# Shaping a minibinder against a bacterial monooxygenase

The target is a bacterial antibiotic biosynthesis monooxygenase. The site of interest spans a helical stretch, the loop that follows it and parts of the neighboring strands.

Target sequence: MPVVVTAIFHPVEGKKDQLIEALQETMPAVHEEEGCLLYAIHDAQDGTVTMIEKWSSAEALDAHSKGSAVEALGKAVGPFISQPTTVTTMTPIAAGHAERGLL

The starting design, a 68-residue helical minibinder: MSEADRDLAAYMEEYFQPGMSPYSGRMFVNFVVSKTVERNPEAAGMSVEDLIERAEAFLEEARRRAAQ

Modelled complex:
Amino acid sequence: MPVVVTAIFHPVEGKKDQLIEALQETMPAVHEEEGCLLYAIHDAQDGTVTMIEKWSSAEALDAHSKGSAVEALGKAVGPFISQPTTVTTMTPIAAGHAERGLL
Amino acid sequence: MSEADRDLAAYMEEYFQPGMSPYSGRMFVNFVVSKTVERNPEAAGMSVEDLIERAEAFLEEARRRAAQ
Repeated sequence: MPVVVTAIFHPVEGKKDQLIEALQETMPAVHEEEGCLLYAIHDAQDGTVTMIEKWSSAEALDAHSKGSAVEALGKAVGPFISQPTTVTTMTPIAAGHAERGLL
Repeated sequence: MSEADRDLAAYMEEYFQPGMSPYSGRMFVNFVVSKTVERNPEAAGMSVEDLIERAEAFLEEARRRAAQ
């Protein structure tokens, strides 16, 4: 069963562009991980940067959480965030069209 | 306890939330290490791998306390 994640990065004042660059530089390794269906950076209107993720299974997400790609990402973004990343893991709820009602 | 350990422990105590997932824990450790290196000259001279190991030990201790 697919798993959806939002990870909200809280940039240090004045360092949002560097945060985005660090995320852009470290994302290709995450995209190569088995079960990564979506891993996409979003510039939120409240000034945060949100990663929206989809993993093919809870097992794929667990492997990602223990992997070298997320370690490298965390090291790269750490200098540019002002508080811990807010991570929420979610199970999809289908509604209407699959194309419009599911990630 | 080194000065670096004090800063790691202080950030751990300030930001730790019981029930953190393994995914959140990895991101949290990297956040704590980055802040410690930014503020602490002793930590800035240490290997990142050593700091991560120390921060992981503090996180595991915090998890143990929360489970009691």

None of these binders has been made or tested; every structure and binding effect is a prediction. Each variant adds one mutation to the current lead, the best design up to that point, and is compared with it.

## The binder's second and fourth helices

Q: The starting design has no reliable placement on the target, so the contacts of its Phe31, in helix 2, are unknown. What does Phe31Lys do?

A: It underperforms in silico and is dropped. The variant cannot be placed reliably either, so no contact explains the cost of trading a ring for a charge.

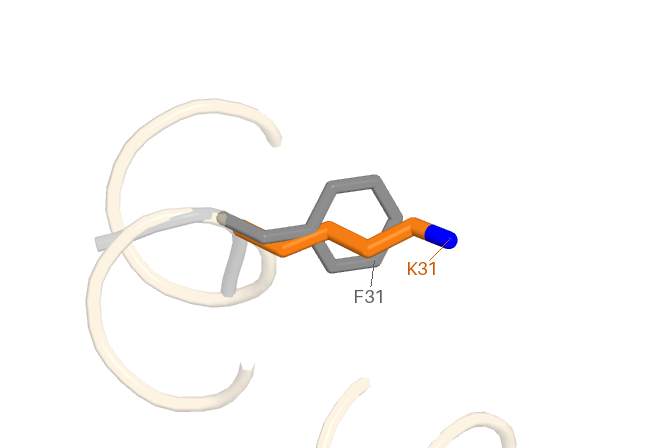
Phe31Lys, with the old binder overlaid on the new pose, the old side chain gray and the new one orange; target residues, blue in close-ups, are too distant to appear here. Here and below, any dashes link polar atoms that lie close in one sampled model; some don't hold up in repeat predictions, and the text doesn't count them.

Q: Binder Lys35, a turn further along helix 2, also has no known partners. How does Lys35Tyr fare?

A: It comes out behind the starting design in the prediction. The binding mode remains uncertain, and so does the reason.

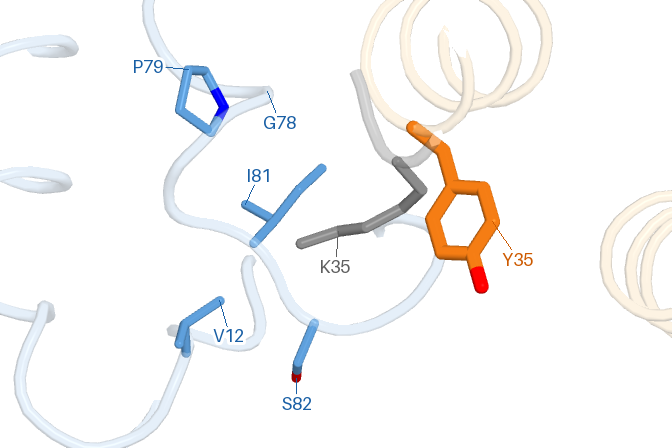
Lys35Tyr, with target Val12, Gly78, Pro79, Ile81 and Ser82.

Q: Binder Val48 sits in helix 4, its contacts likewise undefined. What happens with Val48Leu?

A: The prediction is about level, and the starting design remains the current lead. A slightly longer aliphatic side chain leaves the placement unresolved.

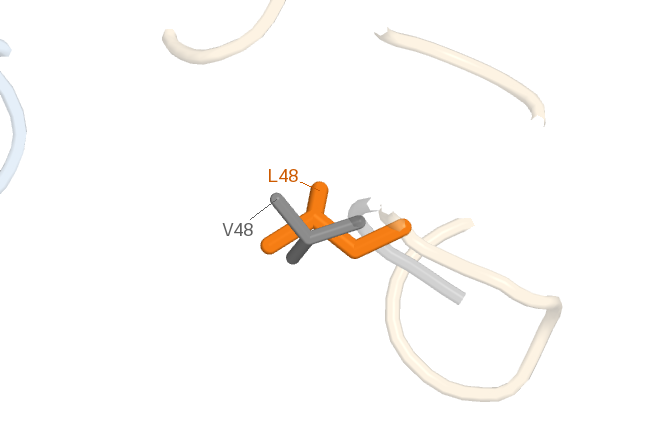
Val48Leu, with the old binder overlaid on the new pose and no target residue near enough to draw.

Q: Back at binder Lys35, what if Lys35Gly removes the side chain altogether?

A: This variant underperforms in silico, again without a trustworthy pose. Glycine tends to destabilize helices, but tyrosine also loses here, so lysine itself may contribute something.

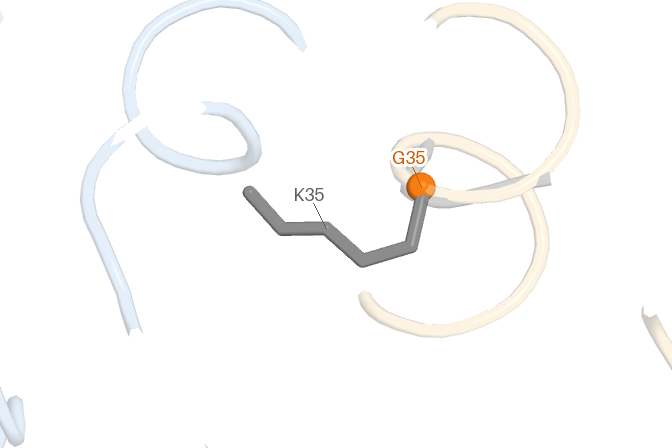
Lys35Gly, with the old binder overlaid on the new pose and no target residue in range.

Q: Val48Trp puts a large indole in place of the binder's valine, whose partners are still unknown. What is the effect?

A: It comes out far ahead in the prediction and becomes the current lead. The binder now takes a well-defined position, with Trp48 against target Glu71 and Lys75. The broad ring probably covers the hydrocarbon portions of these charged side chains in a way that valine and leucine cannot.

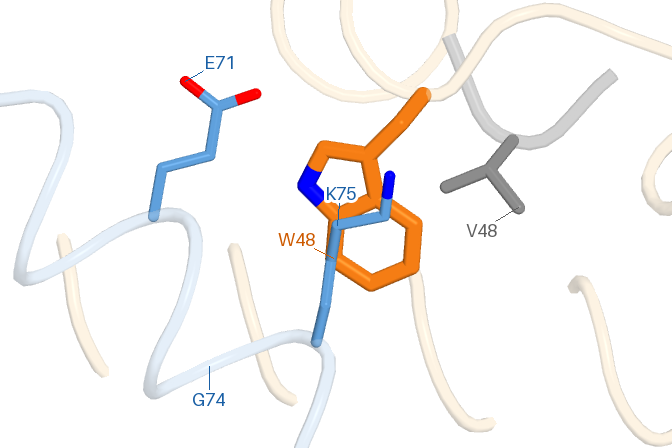
Val48Trp, with target Glu71, Gly74 and Lys75.

## Helix 2 along the target's helical stretch and loop

Q: Binder Asn30 hydrogen-bonds to the backbone of target Val70 and rests on Gly74. How does Asn30Leu compare?

A: It outperforms the current lead in silico and is carried forward with Trp48. Leu30 gives up the hydrogen bond and lies against target Glu71 and Gly74, while binder Ile52 takes over from Trp48 on Glu71. Glycine leaves a shallow patch on a helix, and nonpolar cover may suit that patch better than an amide that must shed water to bind.

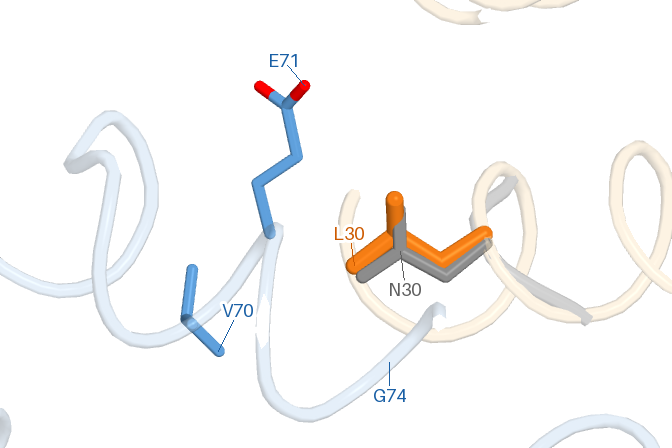
Asn30Leu, with target Val70, Glu71 and Gly74.

Q: Binder Phe31 lies along the target's loop at Ile81, Ser82, Gln83 and Pro84. What comes of Phe31Leu?

A: The variant falls far behind in the prediction and is set aside. The binder no longer has a reliable pose, suggesting that hydrophobicity alone is insufficient and that the loop needs the broad, flat ring.

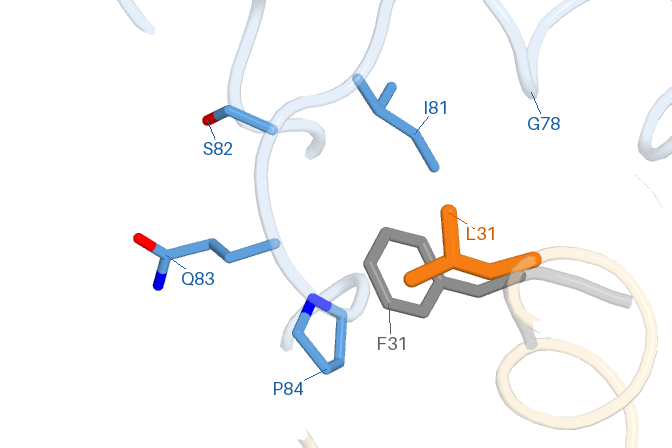
Phe31Leu, with target Gly78, Ile81, Ser82, Gln83 and Pro84.

Q: Binder Arg26 leans on target Ser65, hydrogen-bonds to its backbone and forms a salt bridge with Glu71. What does Arg26Trp do?

A: It underperforms by a wide margin in silico, and its placement becomes uncertain. The likely reason is that a rigid, neutral indole cannot reproduce arginine's flexible reach or pair with a negative charge.

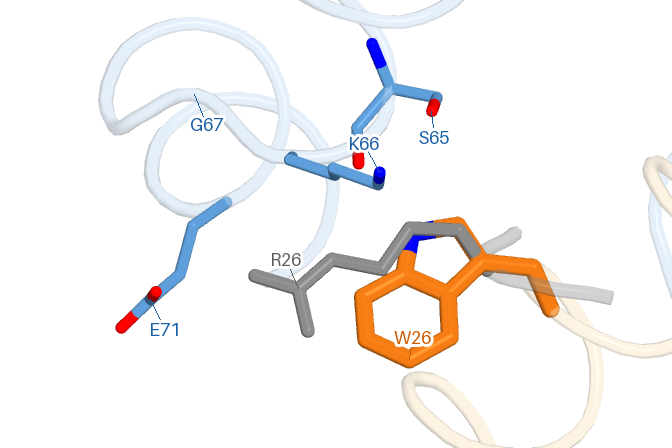
Arg26Trp, overlaid on the earlier design's pose, with target Ser65, Lys66, Gly67 and Glu71.

## The binder's loop and helix 4

Q: Binder Ser21, in the loop before helix 2, only grazes target Thr89. How does Ser21Tyr fare?

A: It comes out far behind in the prediction. Tyr21 finds no lasting partner, binder Tyr23 stops packing against target Val5 and Glu53, and binder Arg26 loses its hydrogen bond to target Ser65. Added bulk in this loop may unseat the start of helix 2.

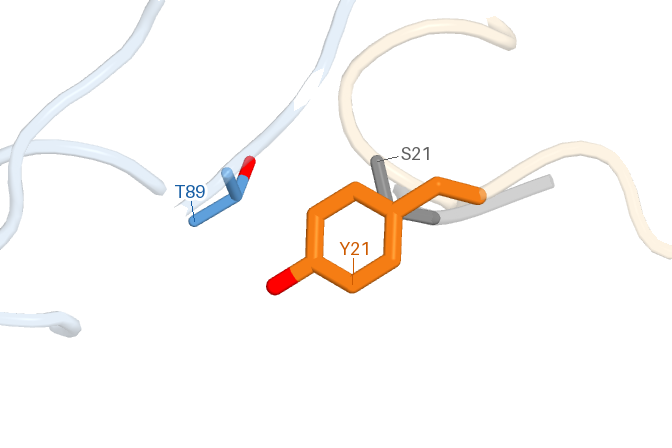
Ser21Tyr, with target Thr89.

Q: Binder Glu49, in helix 4, makes no consistent contact with the target. Does Glu49Tyr change anything?

A: The two designs are about even in silico, so Glu49 stays. Tyrosine does not engage the target steadily either, which probably explains the tie.

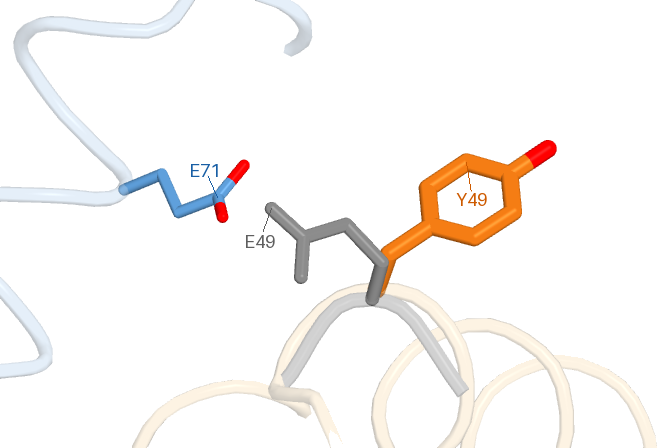
Glu49Tyr, with target Glu71.

Q: In the current lead, Trp48 rests against target Lys75. What happens when Trp48Glu puts a negative charge there?

A: It underperforms in silico, and tryptophan is kept. Glu48 still touches Lys75 and adds a salt bridge to it, while binder Met27 loses contact with target Thr85. An ion pair that competes with water seems to be worth less here than a large aromatic surface.

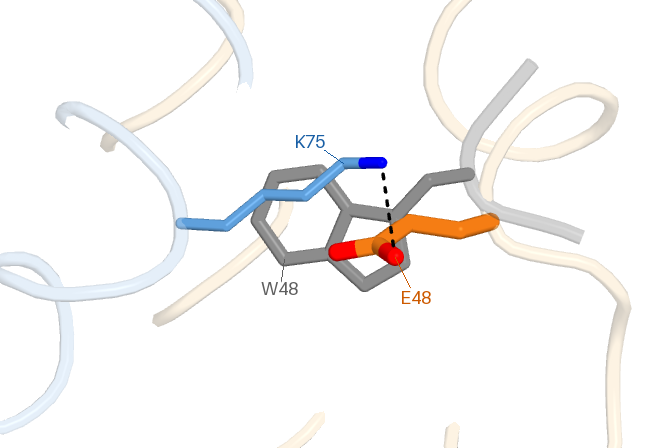
Trp48Glu, with target Lys75.

## Helix 2 from end to end

Q: Binder Tyr23 nestles among target Val5, Glu53, Leu61, His64, Ser65 and Val87, hydrogen-bonding to Glu53 and His64. What does Tyr23Asn do?

A: It comes out behind in the prediction. Asn23 keeps only Leu61 and forms a hydrogen bond to target Thr89. Binder Arg26 lets go of Ser65, and binder Met27 trades target Thr85 for Val70, Leu73 and Gly74. Asparagine is probably too short to fill this pocket or reach its polar groups.

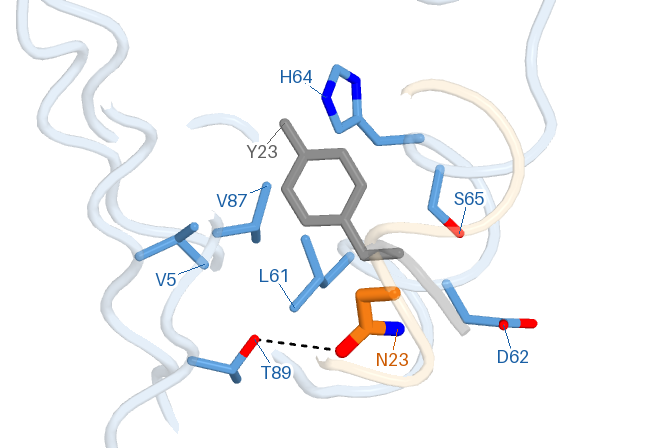
Tyr23Asn, with target Val5, Leu61, Asp62, His64, Ser65, Val87 and Thr89.

Q: At the other end of the helix, binder Glu38 just brushes target Gly78 and Pro79. How does Glu38Gln compare?

A: It roughly ties with the current lead in silico and is not adopted. Gln38 hydrogen-bonds to the backbone of Gly78, but binder Lys35 loses its own bond to that backbone, so the gain and loss may cancel.

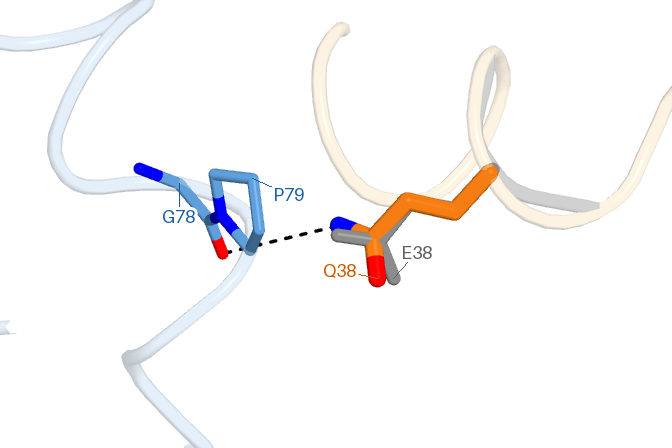
Glu38Gln, with target Gly78 and Pro79.

Q: Binder Phe31 covers the target's loop from Ile81 to Pro84. What is the effect of Phe31His, which swaps one ring for another?

A: The variant underperforms heavily in silico. His31 retains Ile81, Gln83 and Pro84 but not Ser82. Binder Met27 and Ser34 lose target Thr85 and Gly78 respectively, while binder Leu30 picks up Val70. Taken with lysine and leucine, this suggests that the position needs a side chain that is both aromatic and nonpolar.

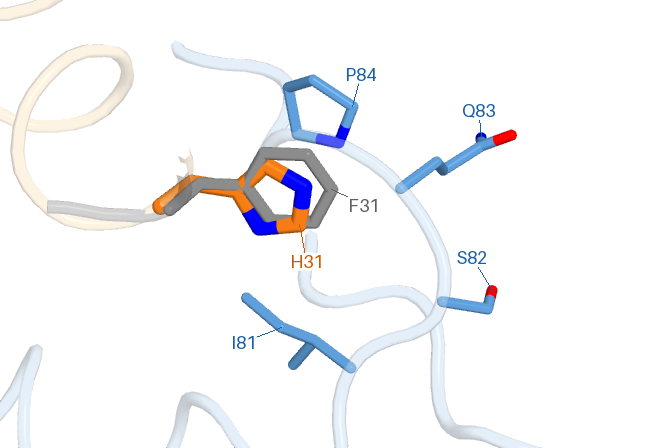
Phe31His, with target Ile81, Ser82, Gln83 and Pro84.

Q: Binder Pro22, at the start of helix 2, makes glancing contact with target Asp62. What follows from Pro22Val?

A: It comes out behind in the prediction. Val22 only skims target Asp62 and Ser65, and binder Met27 slips off Thr85. Proline often suits the first turn of a helix, so its value may lie in setting the backbone's shape.

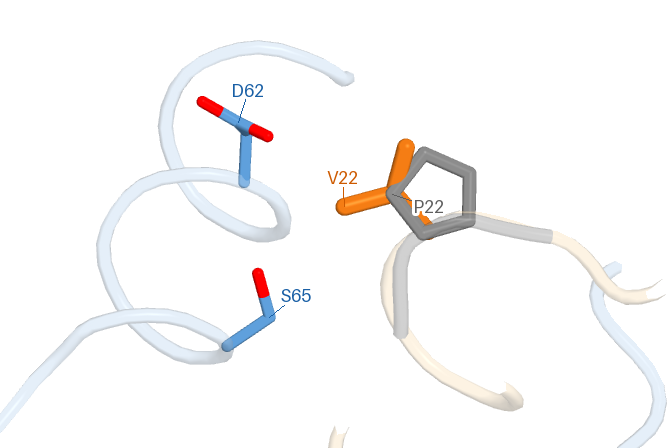
Pro22Val, with target Asp62 and Ser65.

## Helix 1 and the face toward the target's strands

Q: Binder Tyr11, in helix 1, has no persistent partner on the target. What happens when Tyr11Phe removes its hydroxyl?

A: The prediction is essentially unchanged, and Tyr11 stays. Phe11 also makes no regular contact, so the hydroxyl appears to matter little to the modelled interface.

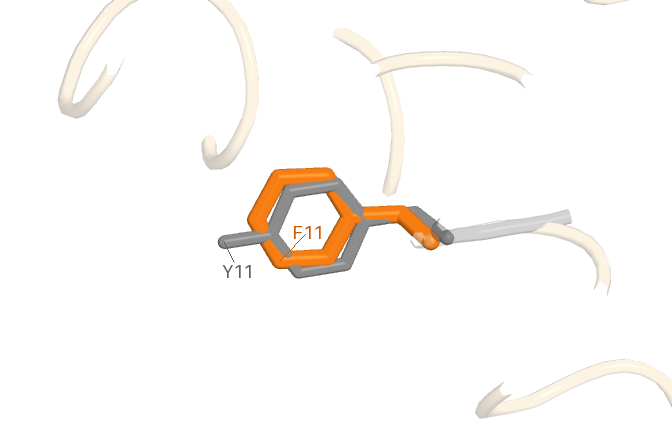
Tyr11Phe, with no target residue close enough to show.

Q: Binder Phe28, in helix 2, sits against Pro84 in the target's loop. How does Phe28Leu fare?

A: It outperforms the current lead in silico and takes its place. Leu28 keeps the Pro84 contact, while binder Ser24 no longer touches target Val87. These contacts do not explain the gain, though a smaller side chain may fit more easily beside the proline.

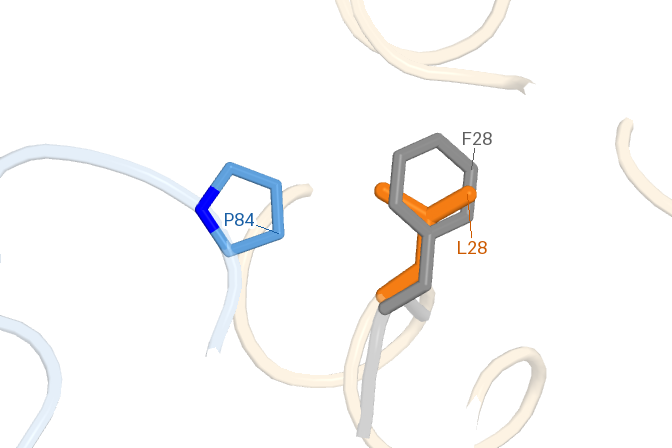
Phe28Leu, with target Pro84.

Q: Binder Met27 reaches target Phe9, Thr85 and Val87. What does Met27Phe do?

A: It finishes about level in the prediction, so methionine is retained. Phe27 holds the same partners and adds target Val70, and binder Arg26 gains a hydrogen bond to the backbone of target Gly67. This largely nonpolar patch seems to accept either residue, and extra contacts need not mean better predicted binding.

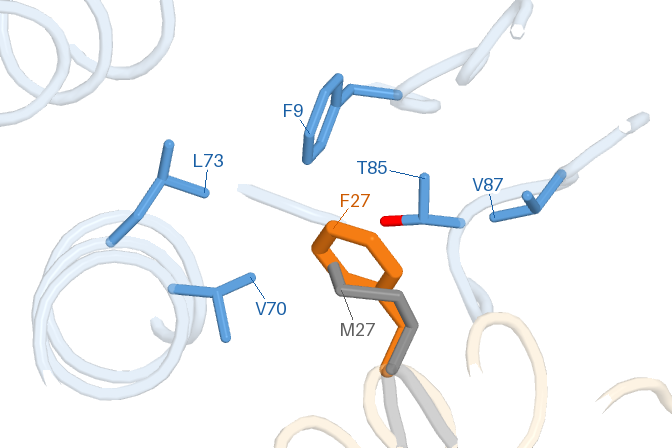
Met27Phe, with target Phe9, Val70, Leu73, Thr85 and Val87.

Q: Binder Tyr23 occupies the pocket between the target's strands and helical stretch, hydrogen-bonded to Glu53 and His64. What comes of Tyr23Trp?

A: It underperforms sharply in silico. Trp23 touches target Leu61, His64, Ser65, Val70 and Val87, but loses Val5, Glu53 and the hydrogen bonds. Binder Met27 also leaves target Phe9, while binder Trp48 gains Gly74. With smaller and larger replacements both behind, the pocket probably matches tyrosine's shape and the position of its hydroxyl.

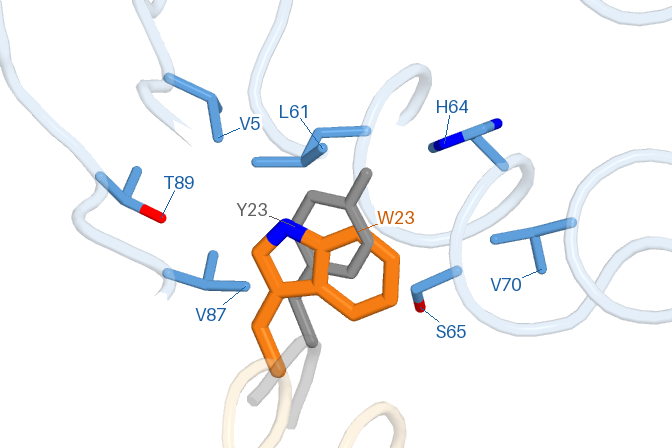
Tyr23Trp, with target Val5, Leu61, His64, Ser65, Val70, Val87 and Thr89.

## The whole interface

The best design combines Val48Trp, Asn30Leu and Phe28Leu, and comes out far ahead of the start in the prediction, with a confidently modelled interface.

Final sequence: MSEADRDLAAYMEEYFQPGMSPYSGRMLVLFVVSKTVERNPEAAGMSWEDLIERAEAFLEEARRRAAQ

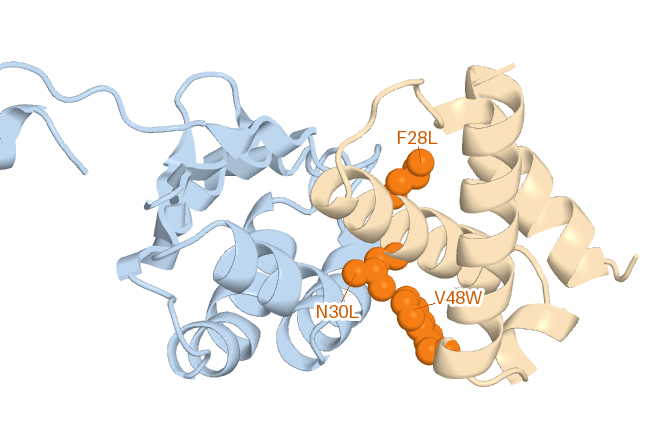
The final complex, with the target pale blue, the binder pale orange and the side chains that differ from the start as orange spheres.

The predictions favor a binder whose second helix carries most of the interface through two aromatic anchors. Tyrosine at position 23 fills the pocket and hydrogen-bonds to target Glu53 and His64, while phenylalanine at 31 covers the target's loop from Ile81 to Pro84. Between them, the favored side chains are nonpolar: methionine or phenylalanine at 27, and leucine at 28 and 30.

On the polar side, binder Arg26 links target Ser65 and Glu71, and binder Lys35 bonds to the backbone of target Gly78 and Ile81. From helix 4, the predictions favor tryptophan at 48 against target Lys75, with binder Ile52 on Glu71.

They disfavor resizing either anchor, making position 31 polar, replacing Arg26 or Lys35 with an aromatic residue, putting glycine at 35, or trading Trp48 for a salt bridge. Binder Ser21 and Pro22 also fare better left in place, despite hardly meeting the target. Binder positions 11, 38 and 49 tolerate the mutations tried, with no predicted gain.